Client: A binder has to bury greasy side chains while satisfying the charges beside them, and this site mixes isoleucine and methionine with arginine and glutamate. The target is a NifU-family SUF system FeS assembly protein from Amygdalobacter, and the binder is a nanobody.

Target: MPIDEQLMREVIMDHYEHPRHNSLLNDPSYITVRLKNPSCGDDLTVQCQFSQAKDKSEQEAKISDIRQKGSGCSICLASASMMAELLNNSSIKEAETALANFTKMVQADDYEADVLGDAQALSGISHVIPRIKCANLAWQALKAAIDAHMSQEANAKGKANTSIEMEINE

Starting nanobody: QVQLAESGGGLVQPGGSLRLSCSASGGWSSILSLGWYRQAPGKQRELVASIGGEGFSGTNYADSVKGRFTISRDNVEKRVYLEMNNLKPEDTAVYYCNAYTLTRDYWGQGTQVTVSS

Predicted starting complex, target first:
Amino acid sequence: MPIDEQLMREVIMDHYEHPRHNSLLNDPSYITVRLKNPSCGDDLTVQCQFSQAKDKSEQEAKISDIRQKGSGCSICLASASMMAELLNNSSIKEAETALANFTKMVQADDYEADVLGDAQALSGISHVIPRIKCANLAWQALKAAIDAHMSQEANAKGKANTSIEMEINE
Amino acid sequence: QVQLAESGGGLVQPGGSLRLSCSASGGWSSILSLGWYRQAPGKQRELVASIGGEGFSGTNYADSVKGRFTISRDNVEKRVYLEMNNLKPEDTAVYYCNAYTLTRDYWGQGTQVTVSS
Repeated sequence: MPIDEQLMREVIMDHYEHPRHNSLLNDPSYITVRLKNPSCGDDLTVQCQFSQAKDKSEQEAKISDIRQKGSGCSICLASASMMAELLNNSSIKEAETALANFTKMVQADDYEADVLGDAQALSGISHVIPRIKCANLAWQALKAAIDAHMSQEANAKGKANTSIEMEINE
Repeated sequence: QVQLAESGGGLVQPGGSLRLSCSASGGWSSILSLGWYRQAPGKQRELVASIGGEGFSGTNYADSVKGRFTISRDNVEKRVYLEMNNLKPEDTAVYYCNAYTLTRDYWGQGTQVTVSS
């Protein structure tokens, strides 16, 4: 087994067995997104809290806390842990950059590895097409949370839905 | 390369038990996850149970089988098992052994489980 592949395996299993930010809060300031992927048995909830940036654009606002919890395959759960650790306290712009590059990586496109941290360990997933959905679930939940936050800022606070539940069908 | 072979399928009455076995040749220490999937006619293949590869712990079960099915592995014999208890007609399917390495997904040929009176 090549050394790089063994290190990637160990990173993935560490996140699977010791998940980061692995609890949910009962706090209405969080936007909560629950996504399911029935083909892999994944059921993942991601919560994001956003802080106000002083007189800055919304993409410079921060994701002040990311929480995640769920059940599913090892790839789904490890990916959720990697995403939460990487993007906690990041700006929305940084999070969108990481999301774009994660998407490129799993599609076998050119990507900037430096912005992905431990999520780079999932680079081999592009060769295992059925598992790409497992790897993507947390990142899709993140995108939904960011989109919901941006919609709240555009419409007046307190009117947007703070809880989203969806099922990923092919 | 990992090669997988299942055994233990068959016909059983509701409430009965079966034990599926899957042998793996090649690549045991490179396996990240081992699992059992099933596919009923006209349905998509679905996860039944998974267990981490050698050196790791952790199991995951579909809600429909929790408390009835148990996945385990034997690192010496390089086998993964699915113990199925209190079987129901809705458990009828072809059951597939799966081994996932970081770069590849390996599948067995499948074994039929039929639960019928």

Consultant: All structures and binding changes here are computed predictions, not laboratory measurements. Numbering is sequential along each chain, with no antibody scheme. Each design is compared with the baseline, the best so far.

Client: The binder's S29 and S30 in CDR1 graze target M1 and R9, while Y100 in CDR3 rests against target I75 and R131. Does binding survive S29N, S30D and Y100S intact?

Consultant: No, it is predicted to weaken, and no reliable pose emerges. Serine probably leaves the target's I75 uncovered, though the CDR1 substitutions may share the blame.

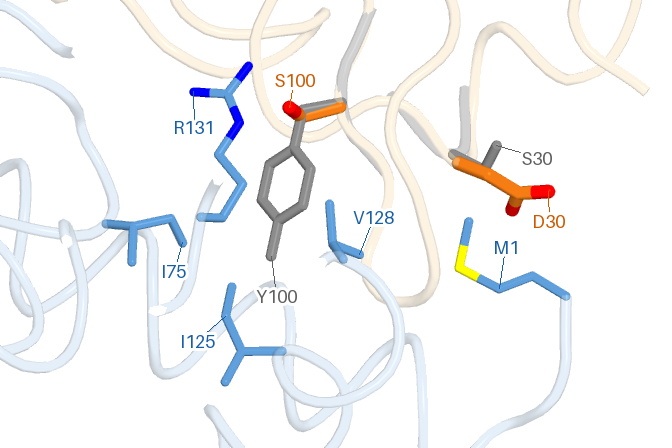
Y100S and S30D are laid onto the earlier pose near M1, I75 and R131, with old side chains gray, new ones orange and target residues blue. In every panel, a dashed line is a polar contact in that particular model; the text follows the consensus of the predictions, so the two can differ.

Client: The binder's L102 in CDR3 contacts target M8 and I12. Rate L102I: helps, hurts, or neutral?

Consultant: Neutral in the prediction, so leucine stays. Isoleucine meets target E5, R9, I12 and G124, apparently trading one set of packing contacts for a comparable one.

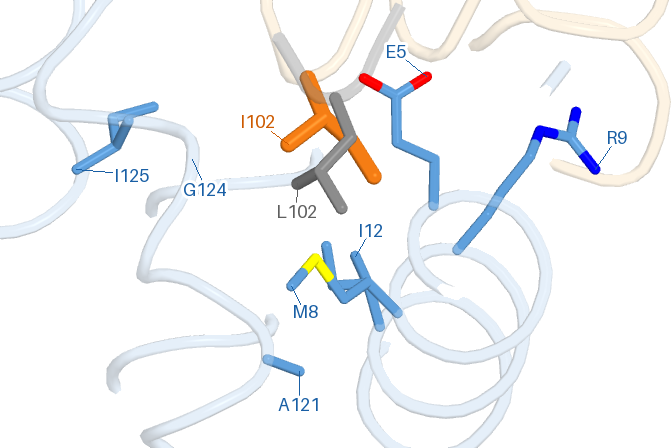
L102I is shown among target E5, M8, R9, I12 and G124.

Client: The binder's G58 in CDR2 skims target Y16, and L102 lies against target M8 and I12. After G58L and L102F, does it bind more or less avidly?

Consultant: Less avidly, the prediction suggests, with its placement uncertain. Both substitutions add bulk, so either could crowd the interface.

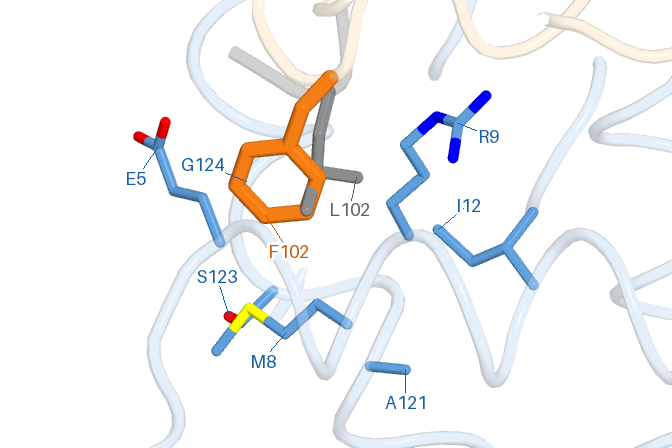
L102F is shown near target M8, I12 and G124.

Client: The binder's S30 lightly touches target M1 and R9, while I31 and S57 make backbone hydrogen bonds to target R9 and E17, respectively. Does binding survive S30E, I31Q and S57Y intact?

Consultant: No, modelled binding weakens, without a dependable pose. Backbone bonds need no particular side chain, but new side chains might shift the loops that present them.

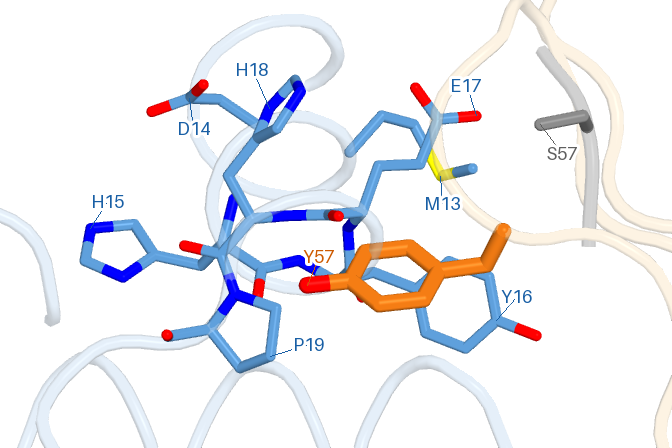
S57Y is overlaid on the earlier pose beside target Y16 and E17.

Client: The binder's T59 in CDR2 brushes target Y16, Y100 covers target I75 and R131, and L102 meets target M8 and I12. Do T59V, Y100I and L102K help, hurt, or neither?

Consultant: They hurt predicted binding and leave the pose unresolved. Lysine's charge beside two hydrophobic side chains is a plausible cost, though it is not tested alone.

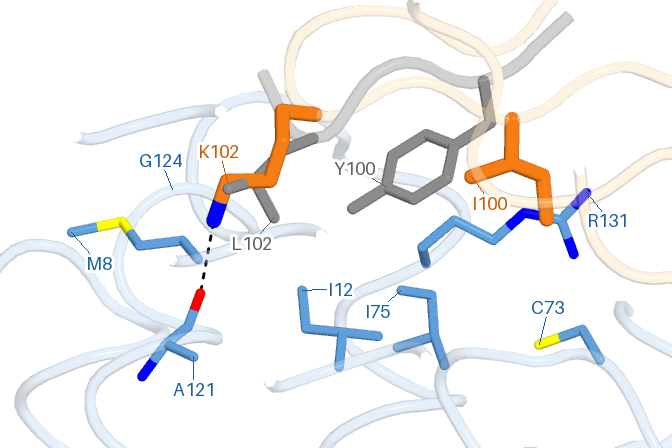
L102K and Y100I are shown with target M8, I12, I75 and R131.

Client: The binder's S29 grazes target M1 and R9, L32 in CDR1 nestles against target R9, I12 and M13, and S57's backbone bonds to target E17. After S29D, L32V and S57T, is binding more or less avid?

Consultant: More avid by prediction, and all three enter the baseline. Their contacts stay the same and do not explain the gain. Aspartate may favor the positive charge of target R9, or the branched valine and threonine may steady the loops.

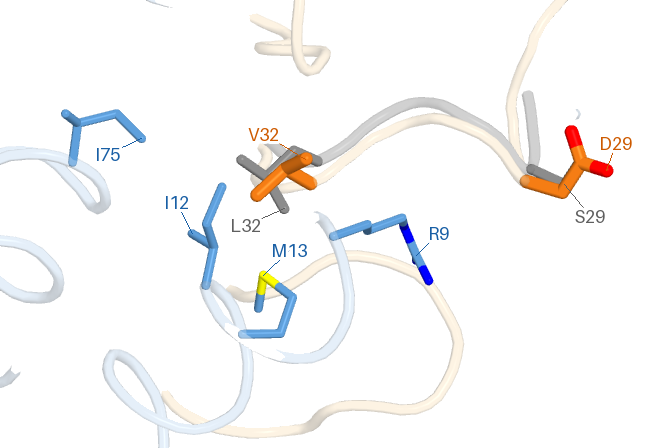
L32V and S29D are shown near target R9, I12 and M13.

Client: In the binder's CDR2, S50 hydrogen-bonds to target Y16 and G52 skims target M13 and Y16. Its Y100 now contacts target I75, I125, V128 and R131. Does binding survive S50I, G52R and Y100H intact?

Consultant: No, it is predicted to weaken sharply, with no trustworthy pose. Isoleucine removes a hydroxyl, arginine needs far more room than glycine, and histidine offers less nonpolar surface than tyrosine. Any of these could contribute.

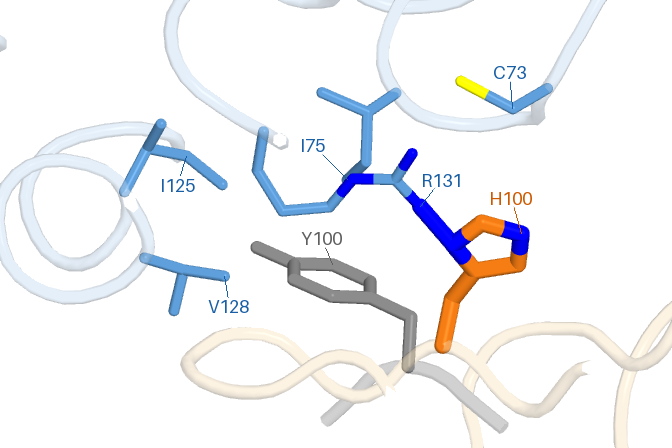
Y100H is shown among target I75, I125, V128 and R131.

Client: The binder's F56 in CDR2 leans on target M13 and E17. Rate F56Y: helps, hurts, or neutral?

Consultant: It hurts predicted binding badly, and the docking becomes uncertain. Only a hydroxyl is added, which suggests that the ring's tip lacks either room or a hydrogen-bond partner.

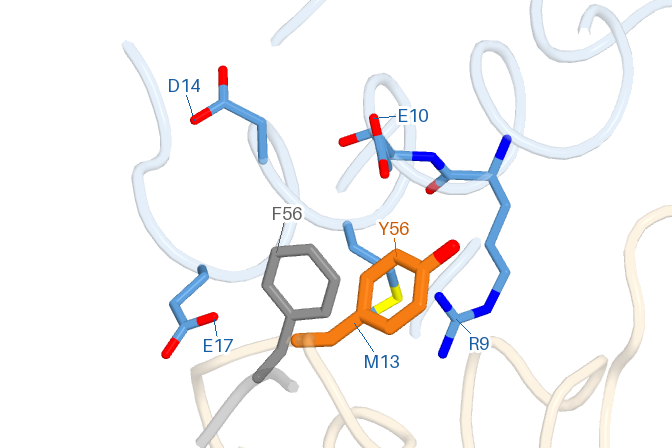
F56Y is laid onto the earlier pose near target M13 and E17.

Client: The binder's G53 in CDR2 just reaches target R9 and M13. After G53P, does it bind more or less avidly?

Consultant: Less avidly, as modelled, with no settled pose. Proline restricts the backbone and removes its amide hydrogen, so it may distort a turn that glycine permits.

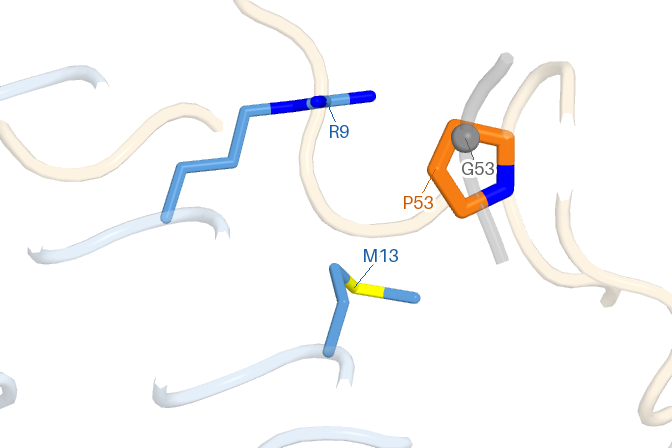
G53P is shown beside target R9 and M13.

Client: The binder's Y100 lies against target I75, I125, V128 and R131. Does binding survive Y100R alone?

Consultant: Not intact: predicted binding weakens, and new contacts cannot be assigned. A positive charge probably suits neither the three hydrophobic residues nor the target's own arginine.

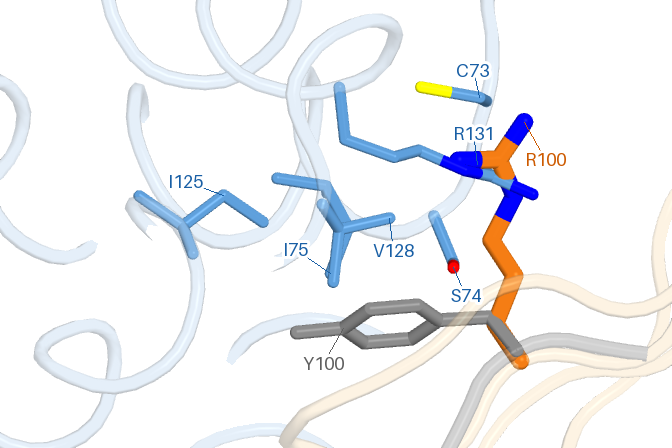
Y100R is overlaid on the earlier pose among target I75, I125, V128 and R131.

Client: The binder's N98 in CDR3 hydrogen-bonds to target R131. Rate N98G: helps, hurts, or neutral?

Consultant: Hurts, according to the prediction, which finds no convincing pose. Glycine removes the side-chain amide that can accept arginine's hydrogen bond, and it may also loosen the loop's base.

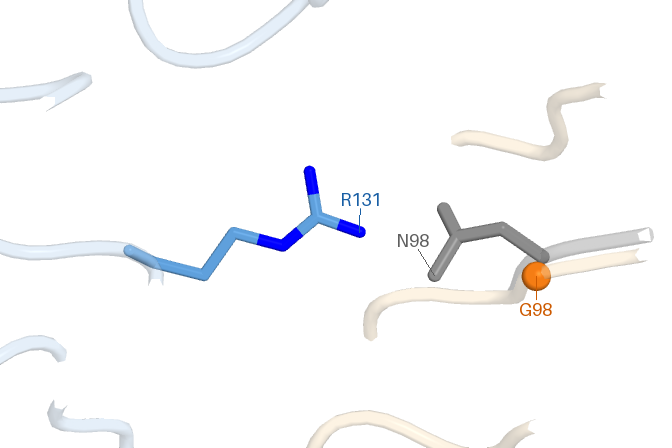
N98G is shown beside target R131.

Client: The binder's S50 hydrogen-bonds to target Y16, T59 brushes that same tyrosine, and Y100 covers target I75, I125, V128 and R131. After S50R, T59P and Y100V, is binding more or less avid?

Consultant: Far less avid in the model, with no reliable placement. Arginine may crowd target Y16, proline may strain the backbone, and valine may be too short for the hydrophobic patch.

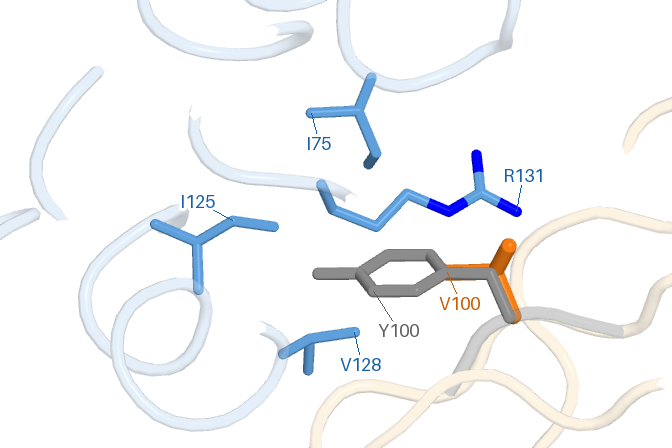
Y100V is laid onto the earlier pose near target I75, I125, V128 and R131.

Client: The binder's S30 only grazes target M1 and R9, and Y100 still covers that patch beside target R131. Does binding survive S30V and Y100L intact?

Consultant: Yes, and it is predicted to improve greatly, making this design the baseline. V30 settles against target M1, while L100 keeps target I75 and R131. Elsewhere, the binder's V32 gains a backbone hydrogen bond to target S74, F56 contacts that serine too, and framework N60 bonds to the backbone of target G41. The smaller leucine may let the nanobody seat more closely, but neither substitution can be credited alone.

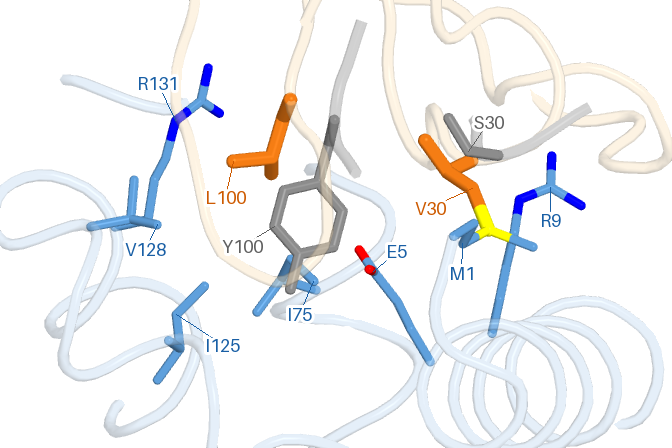
Y100L and S30V are shown with target M1, I75 and R131.

Client: The binder's L102 now touches target E5, M8, R9 and I12, and shares a backbone-to-backbone hydrogen bond with target I125. Rate L102I on this baseline: helps, hurts, or neutral?

Consultant: It hurts predicted binding this time. Isoleucine keeps the hydrogen bond and the packing, except against target R9. Branching nearer the backbone seems to fit this seating less well, so an earlier neutral result need not carry over.

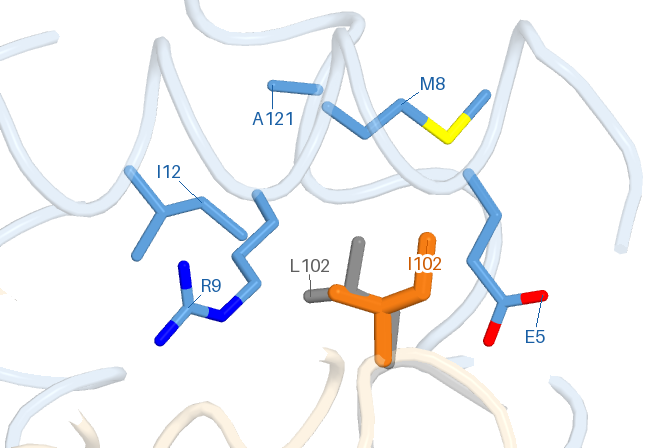
L102I is shown among target E5, M8, R9 and I12.

Client: The binder's G55 in CDR2 skims target M13 and E17. In CDR3, R104 grazes target V128, while D105 rests on that valine and forms a salt bridge with target R131. After G55L, R104G and D105N, is binding more or less avid?

Consultant: Much less avid, the prediction indicates, with the pose in doubt. Neutral asparagine cannot keep the salt bridge, a likely cost, though removing one glycine and adding another could also reshape both loops.

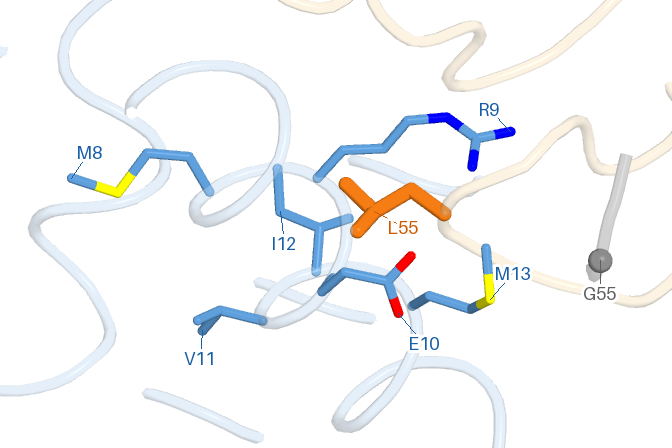
G55L is overlaid on the earlier pose near target R9, I12 and M13.

Client: The binder's V30 contacts target M1, T57 both touches and hydrogen-bonds to target E17, and L100 meets target I75 and R131. Does binding survive V30S, T57S and L100W intact?

Consultant: No, computed binding weakens greatly. S30 only brushes target M1 and R9, and S57 keeps its hydrogen bonds but loses its packing. W100 contacts target I12, I75 and I125, leaving R131. The binder's V32 loses its bond to target S74, and L102 loses both target R9 and the bond to I125. The bulky tryptophan may wedge the surfaces apart, although both serines also give up contact.

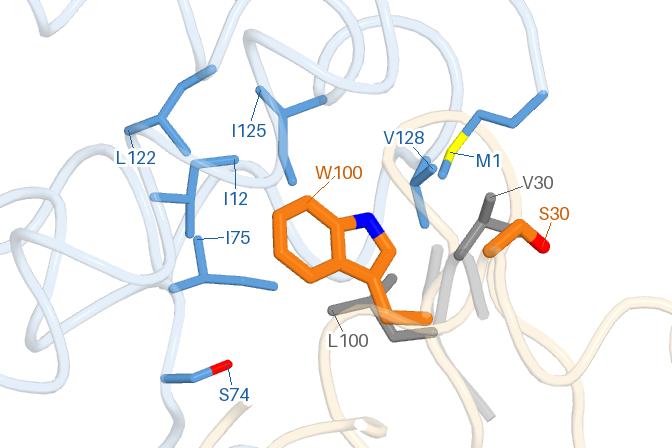
L100W and V30S are shown with target M1, I12, I75 and I125.

Client: The binder's D105 touches target V128 and pairs with the charge of target R131. Rate D105E: helps, hurts, or neutral?

Consultant: Helps, by prediction, and it joins the baseline. Glutamate keeps both interactions and also lies against target R131. Its extra methylene probably supplies reach and packing while preserving the charge.

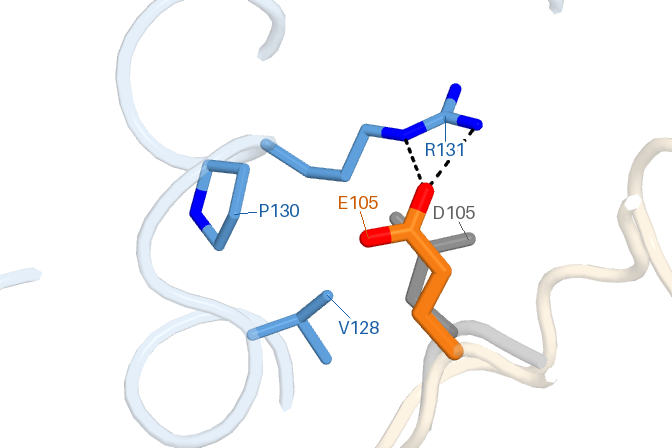
D105E is shown beside target V128, P130 and R131.

Client: The binder's E105 now contacts target V128 and R131 and holds the salt bridge. After E105T, does it bind more or less avidly?

Consultant: Far less avidly, as predicted, with no credible pose. Threonine is shorter and uncharged, so losing the salt bridge is the likely cause.

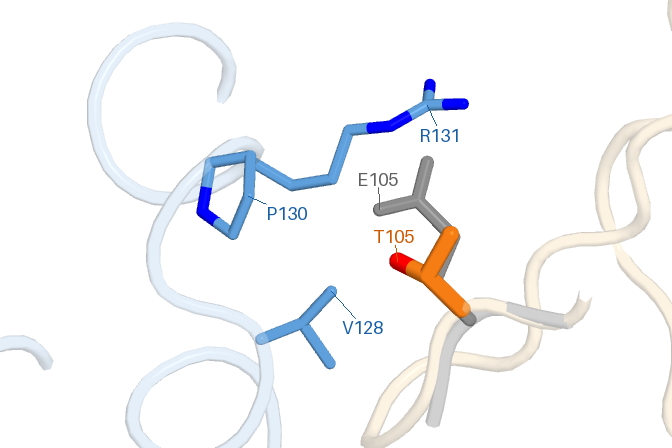
E105T is laid onto the earlier pose near target V128, P130 and R131.

Client: Which design is best overall?

Consultant: The one carrying S29D, S30V, L32V, S57T, Y100L and D105E. Its predicted binding is far better than the starting design's, and its interface is modelled with confidence.

Final nanobody: QVQLAESGGGLVQPGGSLRLSCSASGGWDVIVSLGWYRQAPGKQRELVASIGGEGFTGTNYADSVKGRFTISRDNVEKRVYLEMNNLKPEDTAVYYCNALTLTREYWGQGTQVTVSS

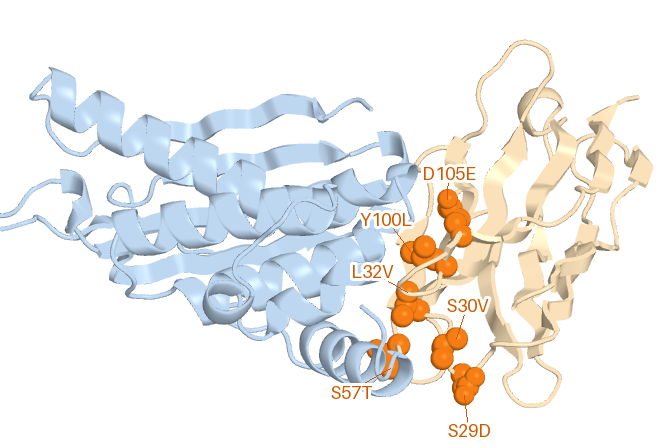
The final complex shows the target in pale blue and the binder in pale orange, with side chains that differ from the start as orange spheres.

Client: What does this target want from a binder?

Consultant: The predictions favor surrounding target R131 with an acid at binder position 105, preferably glutamate, and hydrogen bonds from N98 and framework Y37. They favor medium-sized hydrophobic side chains in CDR3: leucine at 100 against target I75, and leucine at 102 against target M8 and I12.

In CDR2, they favor phenylalanine at 56 against target I12, M13, Y16 and S74, with T57 bonding to target E17. CDR1 holds target R9 through backbone bonds from D29 and I31 and adds packing from V30 and V32. The gains at binder positions 29, 30, 32, 57 and 100 come only in combinations.

The clearest things to avoid in the binder are losing the acid at 105 or the amide at 98, adding a hydroxyl to F56, and placing arginine at 100 or proline at 53. Larger replacements for the small CDR2 residues also fare poorly, though always alongside other substitutions.